Reading a nanobody's interface with a phage tail terminator

A phenylalanine ends the target chain shown here, offering a binder an exposed-looking aromatic ring beside a surface of mixed character: greasy leucines, a proline, and both positively and negatively charged side chains. The target is the tail terminator of an unclassified member of the Caudoviricetes, the tailed phages; the sequence may be one domain of it. The binder is a nanobody, whose three variable loops, CDR1, CDR2 and CDR3, usually do most of the touching. Everything below, structures and outcomes alike, is computed, and nothing has been measured.

Target sequence: MAPRLKLQELLETILGSSEVYFQPGAQVTMDYPAIVYNVDGLDTEWADNLAYKQDVEYQVVVIHRDPDNEVWREVGRLPKSSLQRTQVVGNLNHYYFNISF

Starting nanobody: QVQLVESGGGSVQAGGSLRLSCAASGQTSRILYMGWFRQAPGKEREGVAALFTFLEITYYADSVKGRFTVSLDNAKNTVYLQMNSLKPEDTALYYCAAATRVIESQLEVSNYDYWGQGTQVTVSA

Predicted structure:
Amino acid sequence: MAPRLKLQELLETILGSSEVYFQPGAQVTMDYPAIVYNVDGLDTEWADNLAYKQDVEYQVVVIHRDPDNEVWREVGRLPKSSLQRTQVVGNLNHYYFNISF
Amino acid sequence: QVQLVESGGGSVQAGGSLRLSCAASGQTSRILYMGWFRQAPGKEREGVAALFTFLEITYYADSVKGRFTVSLDNAKNTVYLQMNSLKPEDTALYYCAAATRVIESQLEVSNYDYWGQGTQVTVSA
């Protein structure tokens, strides 16, 4: 399975729904809570056996009406996950993470 | 609805090795962590080793580091515990466990939702 599709499955599992969107277009209608994620960088790692490992850096945004939701806390507990900032847009809480995957 | 079945337990002399297996079935795509726990008679169940299934990141109790290795075969939904340099103190009933949510303390019993029935490991002096 492609690494992005593994991340897709992981985020859907944490959210408990299919409202997980990779680089959505402007016309996508979302129900909330939702997760939106985008490619934000690429990290290449070299190994002794000449194989190298590439981790993609994703911006992952948890969007939720309830400020006391568990979803952003679970995303924050993921390996190689770092909360970058939070923002309120309308009445929706946005939690921005950087996740290497 | 995750079912876990352990196998591979047995008796071995100190210094020996055993390999435990835990086959998962049911809603296995929801599993985020798989772990091995053990309980000796008269003691509390304790975490031994665990892994985060999506990246195969591993966690070990200090008492088993360097001797035990946890690994995953995704194709078979099976986690293994390779136990080397076994000591009489490793004698216990070994349990496989699974968690379907992201957890902070990967070796903490209370964080695991699904459990196998256990397989006995006995290490004689």

Residues are numbered sequentially along each chain, not by an antibody scheme. Each variant is built on the best design so far and compared with it.

1. Problem: Does L55Q/E104Y/E108R, with one substitution in CDR2 and two in CDR3, compromise binding relative to the starting design?
Solution: No, the model predicts an improvement, and all three substitutions are carried forward. The starting design has no reliable modelled pose, so its old contacts cannot be read. In the new model, Gln55 lies against the target's Phe101 and Tyr104 against its Arg77, while Arg108 has no lasting contact. A tyrosine ring can plausibly rest along arginine's long side chain, but the three changes came together and none can claim the credit.

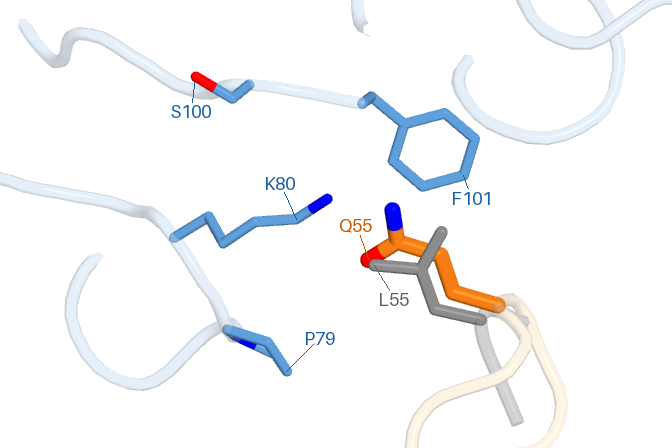
Close-up of L55Q, with the old side chain gray, the new one orange, and the target's Pro79, Lys80, Ser100 and Phe101 blue. Here and below, any dashes link polar atoms that lie close in one sampled model; only those that persist from model to model count as bonds in the text.

2. Problem: If we introduce Y33M/V102Q/I103V, one substitution in CDR1 and two neighbours in CDR3, should we expect the binder to improve?
Solution: No, a steep decline is predicted, and the best design so far stays as it was. There, Val102 nestles among the target's Ile14, Glu74, Arg77 and Leu78, and its backbone hydrogen-bonds to Arg77. Tyr33 only grazes Arg77 and Pro79, and Ile103 only grazes Arg77. The variant gives no trustworthy pose. Glutamine is longer and more polar than valine, which may suit this spot poorly, though the other two substitutions could share the blame.

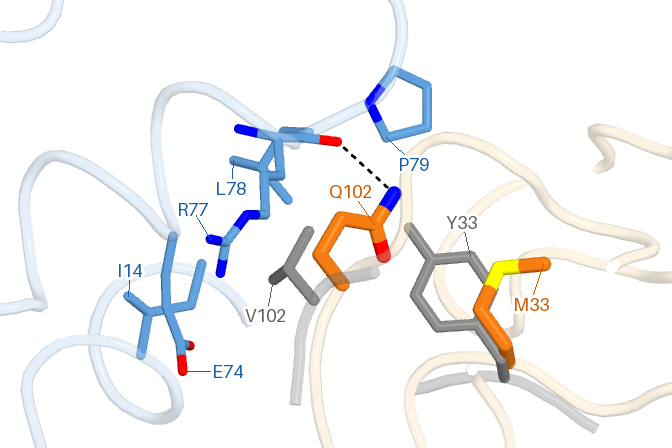
Close-up of V102Q and Y33M, with the target's Ile14, Glu74, Arg77, Leu78 and Pro79.

3. Problem: Could you kindly advise me whether L32I, a single substitution in CDR1, weakens or strengthens the grip of this binder on the target?
Solution: It strengthens the predicted grip, and Ile32 joins the best design so far. Leu32 makes only slight contact with the target's Leu10 and Thr13; Ile32 sits firmly against both. The two side chains are equally greasy and equal in size, so the difference probably lies in shape, isoleucine being branched closer to the backbone. There is a cost: the binder's Phe52 loses its contact with Leu10.

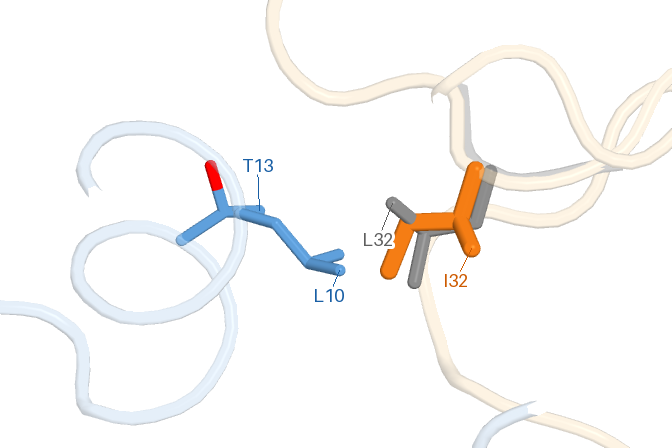
Close-up of L32I, with the target's Leu10 and Thr13.

4. Problem: Choose one label for I57V, a single substitution in CDR2: beneficial, detrimental or neutral.
Solution: Detrimental, by prediction, so Ile57 is kept. Ile57 rests against the target's Pro79, whereas Val57 has only a marginal touch there. Valine is one carbon smaller, and that missing piece likely costs greasy contact with the proline.

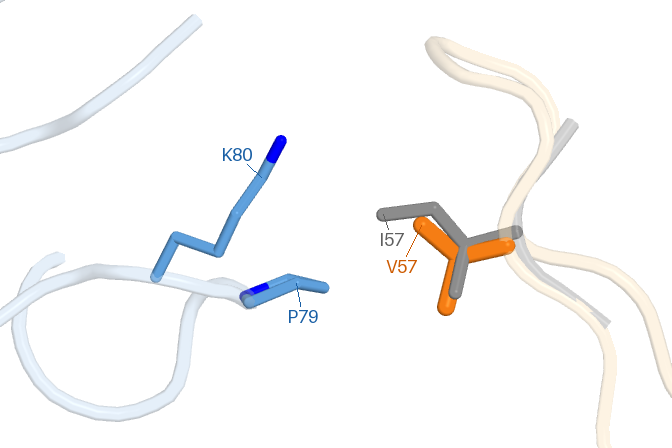
Close-up of I57V, with the target's Pro79 and Lys80.

5. Problem: Describe how the T53V/S105N variant, with one substitution in CDR2 and one in CDR3, binds the target compared with the best design so far.
Solution: It is predicted to bind about as well as the reference, and neither substitution is carried forward. Thr53 and Ser105 have no stable contact with the target, and neither do Val53 and Asn105. Side chains that stay clear of the partner have little to lose or gain at the interface, which fits the flat result.

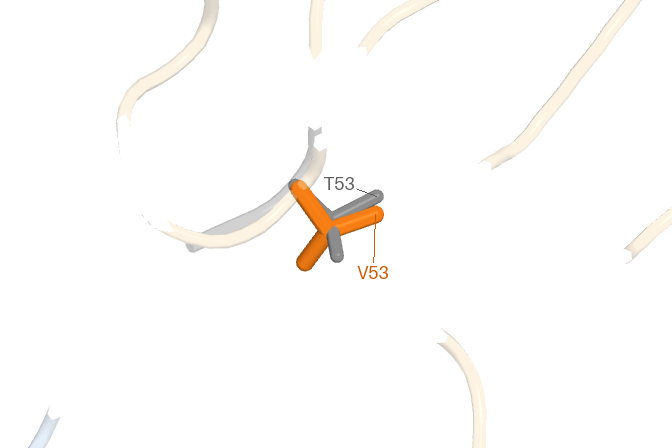
Close-up of T53V, where no target residue is near enough to be drawn.

6. Problem: Would you be able to tell me whether S105N, now on its own in CDR3, damages the interface between this binder and the target?
Solution: No, binding is predicted to hold, with no meaningful change, and Ser105 stays. Residue 105 remains out of the target's reach in either form. Phe52 of the binder does settle back against the target's Leu10 in this model, yet the prediction does not move, so one regained contact need not mean a better binder.

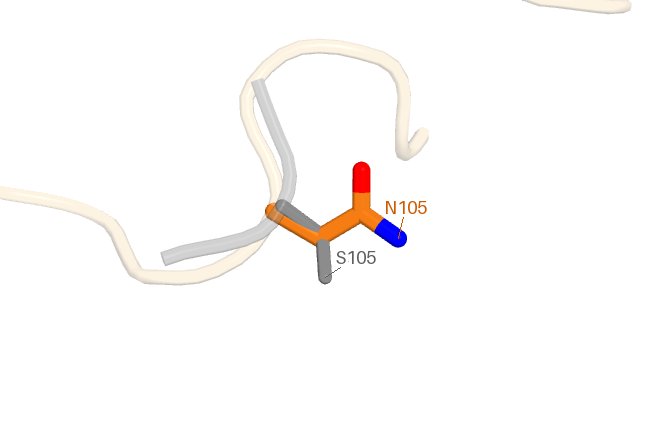
Close-up of S105N, where no target residue is near enough to be drawn.

7. Problem: Does F54Q/Q55W, a pair of adjacent substitutions in CDR2, compromise binding relative to the best design so far?
Solution: Yes, severely, according to the model, and the pair is dropped. In the best design so far, Phe54 is pressed against the target's Lys6, Glu9 and Leu10, while Gln55 meets Phe101. With both replaced, no dependable pose remains. Gln54 lacks the aromatic ring that covered those three residues, a likely loss, but the bulky Trp55 arrived at the same time and may matter just as much.

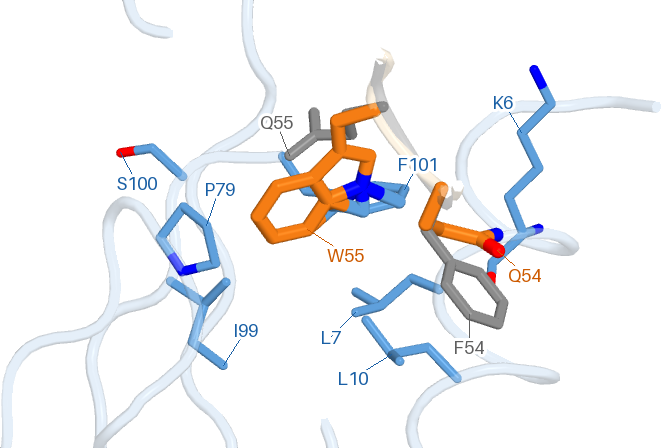
Close-up of Q55W and F54Q, with the target's Lys6, Leu7, Leu10, Pro79, Ile99, Ser100 and Phe101.

8. Problem: If we introduce T28I, a single substitution in CDR1, should we expect the binder to improve?
Solution: No, no meaningful change is predicted, and Thr28 stays. Neither threonine nor isoleucine makes a stable contact with the target from this position. Extra greasy surface probably helps only where the partner is there to cover it.

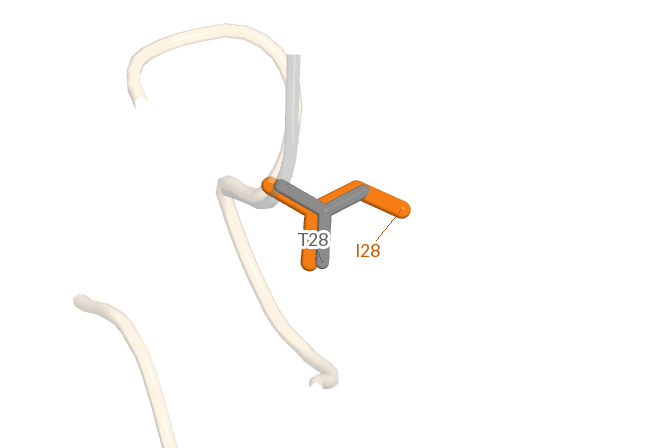
Close-up of T28I, where no target residue is near enough to be drawn.

9. Problem: Could you kindly advise me whether F54L/Q55E, again at the two adjacent CDR2 positions, weakens or strengthens the grip of this binder on the target?
Solution: It weakens the predicted grip greatly, and both residues are kept as they were. The contacts at stake are Phe54's with the target's Lys6, Glu9 and Leu10, and Gln55's with Phe101; the variant's pose is too uncertain to show what replaces them. Leucine is greasy but has no ring, so greasiness alone may not be enough at 54. Glu55 also brings a negative charge, and the two effects cannot be separated.

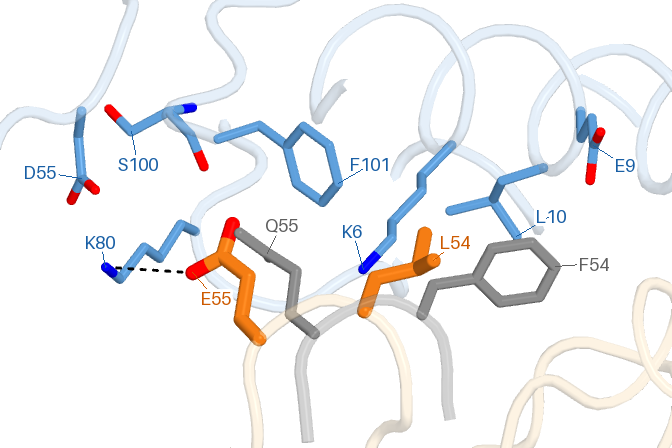
Close-up of F54L and Q55E, with the target's Lys6, Glu9, Leu10, Asp55, Lys80, Ser100 and Phe101.

10. Problem: Choose one label for Y59M/Y104H, one substitution in CDR2 and one in CDR3: beneficial, detrimental or neutral.
Solution: Detrimental, by prediction, so both tyrosines are retained. Tyr104 lies along the target's Arg77, while His104 merely brushes it. Tyr59 has a faint contact with Pro79, which Met59 loses. Histidine's ring is smaller than tyrosine's and may cover less of the arginine, although the change at 59 could contribute.

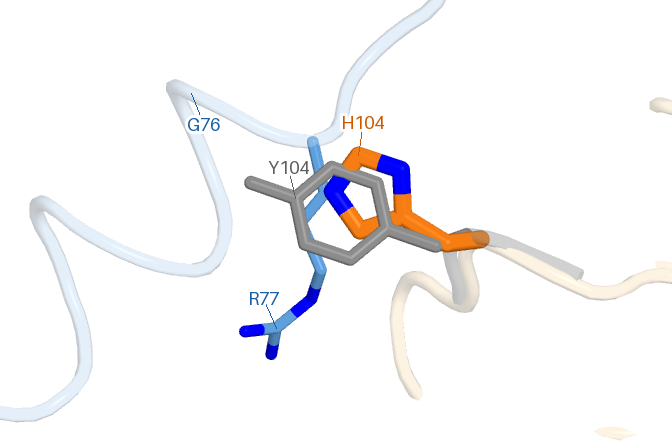
Close-up of Y104H, with the target's Gly76 and Arg77.

11. Problem: Describe how the I32D/V102F variant, with one substitution in CDR1 and one in CDR3, binds the target compared with the best design so far.
Solution: It is predicted to bind far more weakly than the reference, and it is set aside. Ile32 sits against the target's Leu10 and Thr13. Val102 fits among Ile14, Glu74, Arg77 and Leu78, with backbone hydrogen bonds to Glu74 and Arg77. The variant yields no credible pose. A charged aspartate facing a leucine and a phenylalanine much larger than valine are both plausible culprits, and this pairing cannot say which matters more.

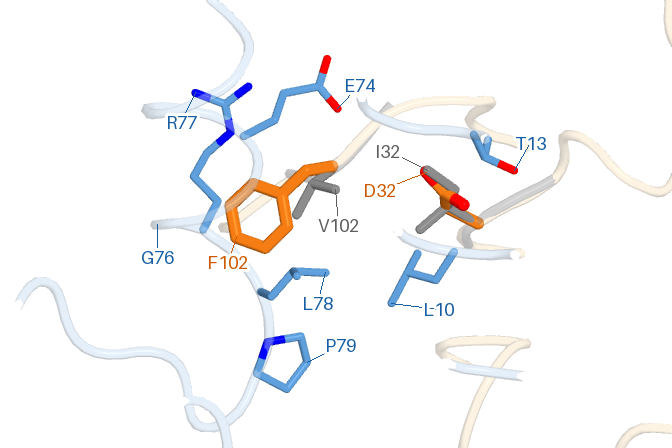
V102F and I32D, with the variant laid onto the earlier design's pose, beside the target's Leu10, Thr13, Glu74, Gly76, Arg77, Leu78 and Pro79.

12. Problem: Would you be able to tell me whether I32F/F54S, one substitution in CDR1 and one in CDR2, damages the interface between this binder and the target?
Solution: Yes, binding is predicted to suffer badly, and the best design so far is unchanged. Two contacts are put at risk: Ile32 with the target's Leu10 and Thr13, and Phe54 with Lys6, Glu9 and Leu10. Neither can be traced in the variant, whose pose is unreliable. Ser54 is small and ringless, so it probably cannot fill phenylalanine's place; Phe32, greasy but bulkier than isoleucine, may add to the trouble.

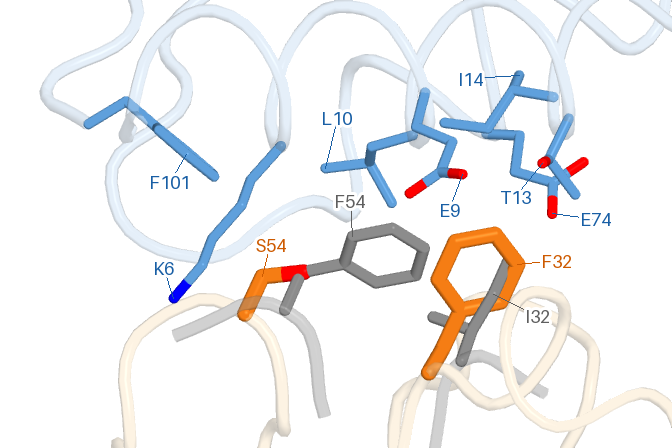
Close-up of F54S and I32F, with the target's Lys6, Glu9, Leu10, Thr13, Ile14, Glu74 and Phe101.

13. Problem: Does Q55D/I57T/Y104E, with two substitutions in CDR2 and one in CDR3, compromise binding relative to the best design so far?
Solution: Yes, by a wide margin in the prediction, and none of the three is kept. Gln55 against the target's Phe101, Ile57 against Pro79 and Tyr104 against Arg77 are all replaced at once, and the modelled pose is no longer dependable. Glu104 is instructive: its charge is opposite to arginine's, yet that attraction does not rescue the variant. Which loss weighs most remains unknown.

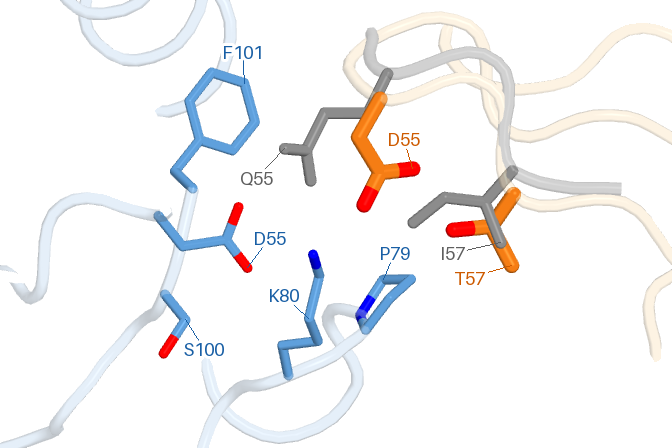
Close-up of Q55D and I57T, with the target's Asp55, Pro79, Lys80, Ser100 and Phe101.

14. Problem: If we introduce R101T, a single substitution in CDR3, should we expect the binder to improve?
Solution: No, no meaningful change is predicted, and Arg101 stays. Arg101 sits near the target's Arg77, two positive charges in close quarters. Thr101 removes that clash of like charges but makes only a light contact with Glu74. The relief may simply be too small to register.

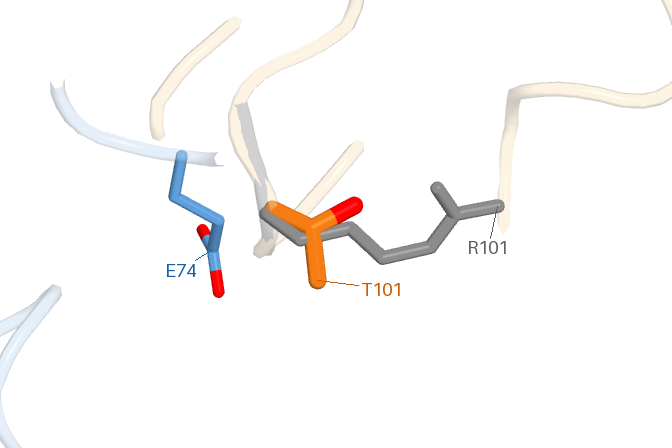
Close-up of R101T, with the target's Glu74.

15. Problem: Could you kindly advise me whether R30S/I103P, one substitution in CDR1 and one in CDR3, weakens or strengthens the grip of this binder on the target?
Solution: It strengthens the predicted grip by a large step, and both substitutions are carried forward. The direct contacts hardly explain this. Residue 30 touches the target's Thr13 lightly before and after, and residue 103 does the same with Arg77. Phe52 regains its place against Leu10, but that contact came back once before without benefit. Proline is rigid and might steady CDR3; the pair leaves this untested.

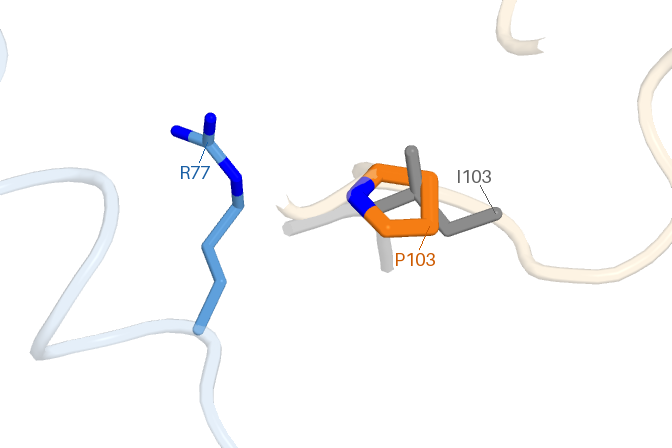
Close-up of I103P, with the target's Arg77.

16. Problem: Choose one label for T53V/T58P, two substitutions in CDR2: beneficial, detrimental or neutral.
Solution: Neutral, by prediction, and neither is adopted. Positions 53 and 58 have no stable contact with the target in either form, so the interface has little reason to respond.

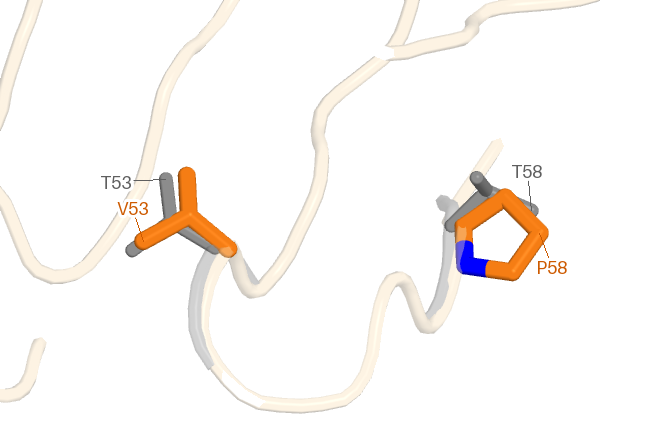
Close-up of T53V and T58P, where no target residue is near enough to be drawn.

The overall best is therefore the design that gained R30S/I103P, which also carries L32I and L55Q/E104Y/E108R. It is predicted to bind far better than the starting design, and its modelled interface is now well defined.

Final nanobody: QVQLVESGGGSVQAGGSLRLSCAASGQTSSIIYMGWFRQAPGKEREGVAALFTFQEITYYADSVKGRFTVSLDNAKNTVYLQMNSLKPEDTALYYCAAATRVPYSQLRVSNYDYWGQGTQVTVSA

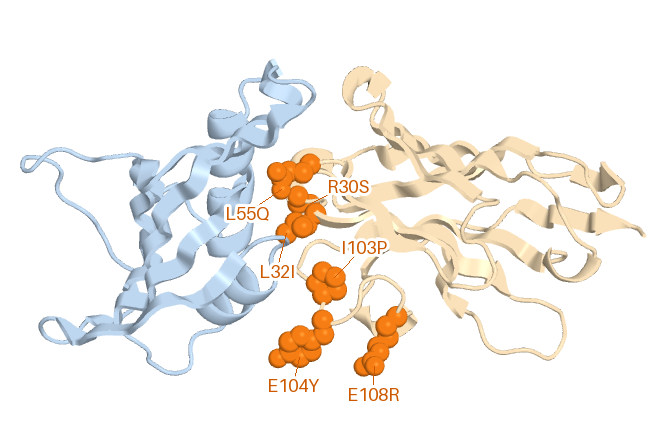
The whole final complex, with the target pale blue, the binder pale orange, and the side chains that differ from the start shown as orange spheres.

What does this target want from a binder? The predictions favor greasy side chains of the right size, set around Arg77. At 32, isoleucine beats leucine in a clean comparison, against the target's Leu10 and Thr13; aspartate and phenylalanine fail there, but only alongside other changes. At 57, isoleucine suits Pro79, and trimming it to valine alone costs predicted binding. At 102, a compact valine fits among Ile14, Glu74, Arg77 and Leu78, and both glutamine and phenylalanine appear in variants that collapse.

Position 54 seems to need phenylalanine's ring, which reaches Lys6, Glu9, Leu10 and Phe101 in the final model; glutamine, leucine and serine all accompany large losses, always with a partner change. Next to it, glutamine at 55 meets Phe101, and tryptophan, glutamate and aspartate are best avoided, with the same caution. Tyrosine at 104 is favored over histidine or glutamate for lying along Arg77. Phe52, touching Leu10, Leu78 and Pro79, was never varied, so its importance is only suggested.

Arg101 ends up against Glu74, an opposite charge, though threonine did equally well there in an earlier background. Positions 28 and 105 tolerate change alone, and 53 and 58 tolerate it in pairs, so effort there promises little. The exception worth remembering is Ser30 with Pro103: a large predicted gain that contacts do not account for, and that only separate tests of each could untangle.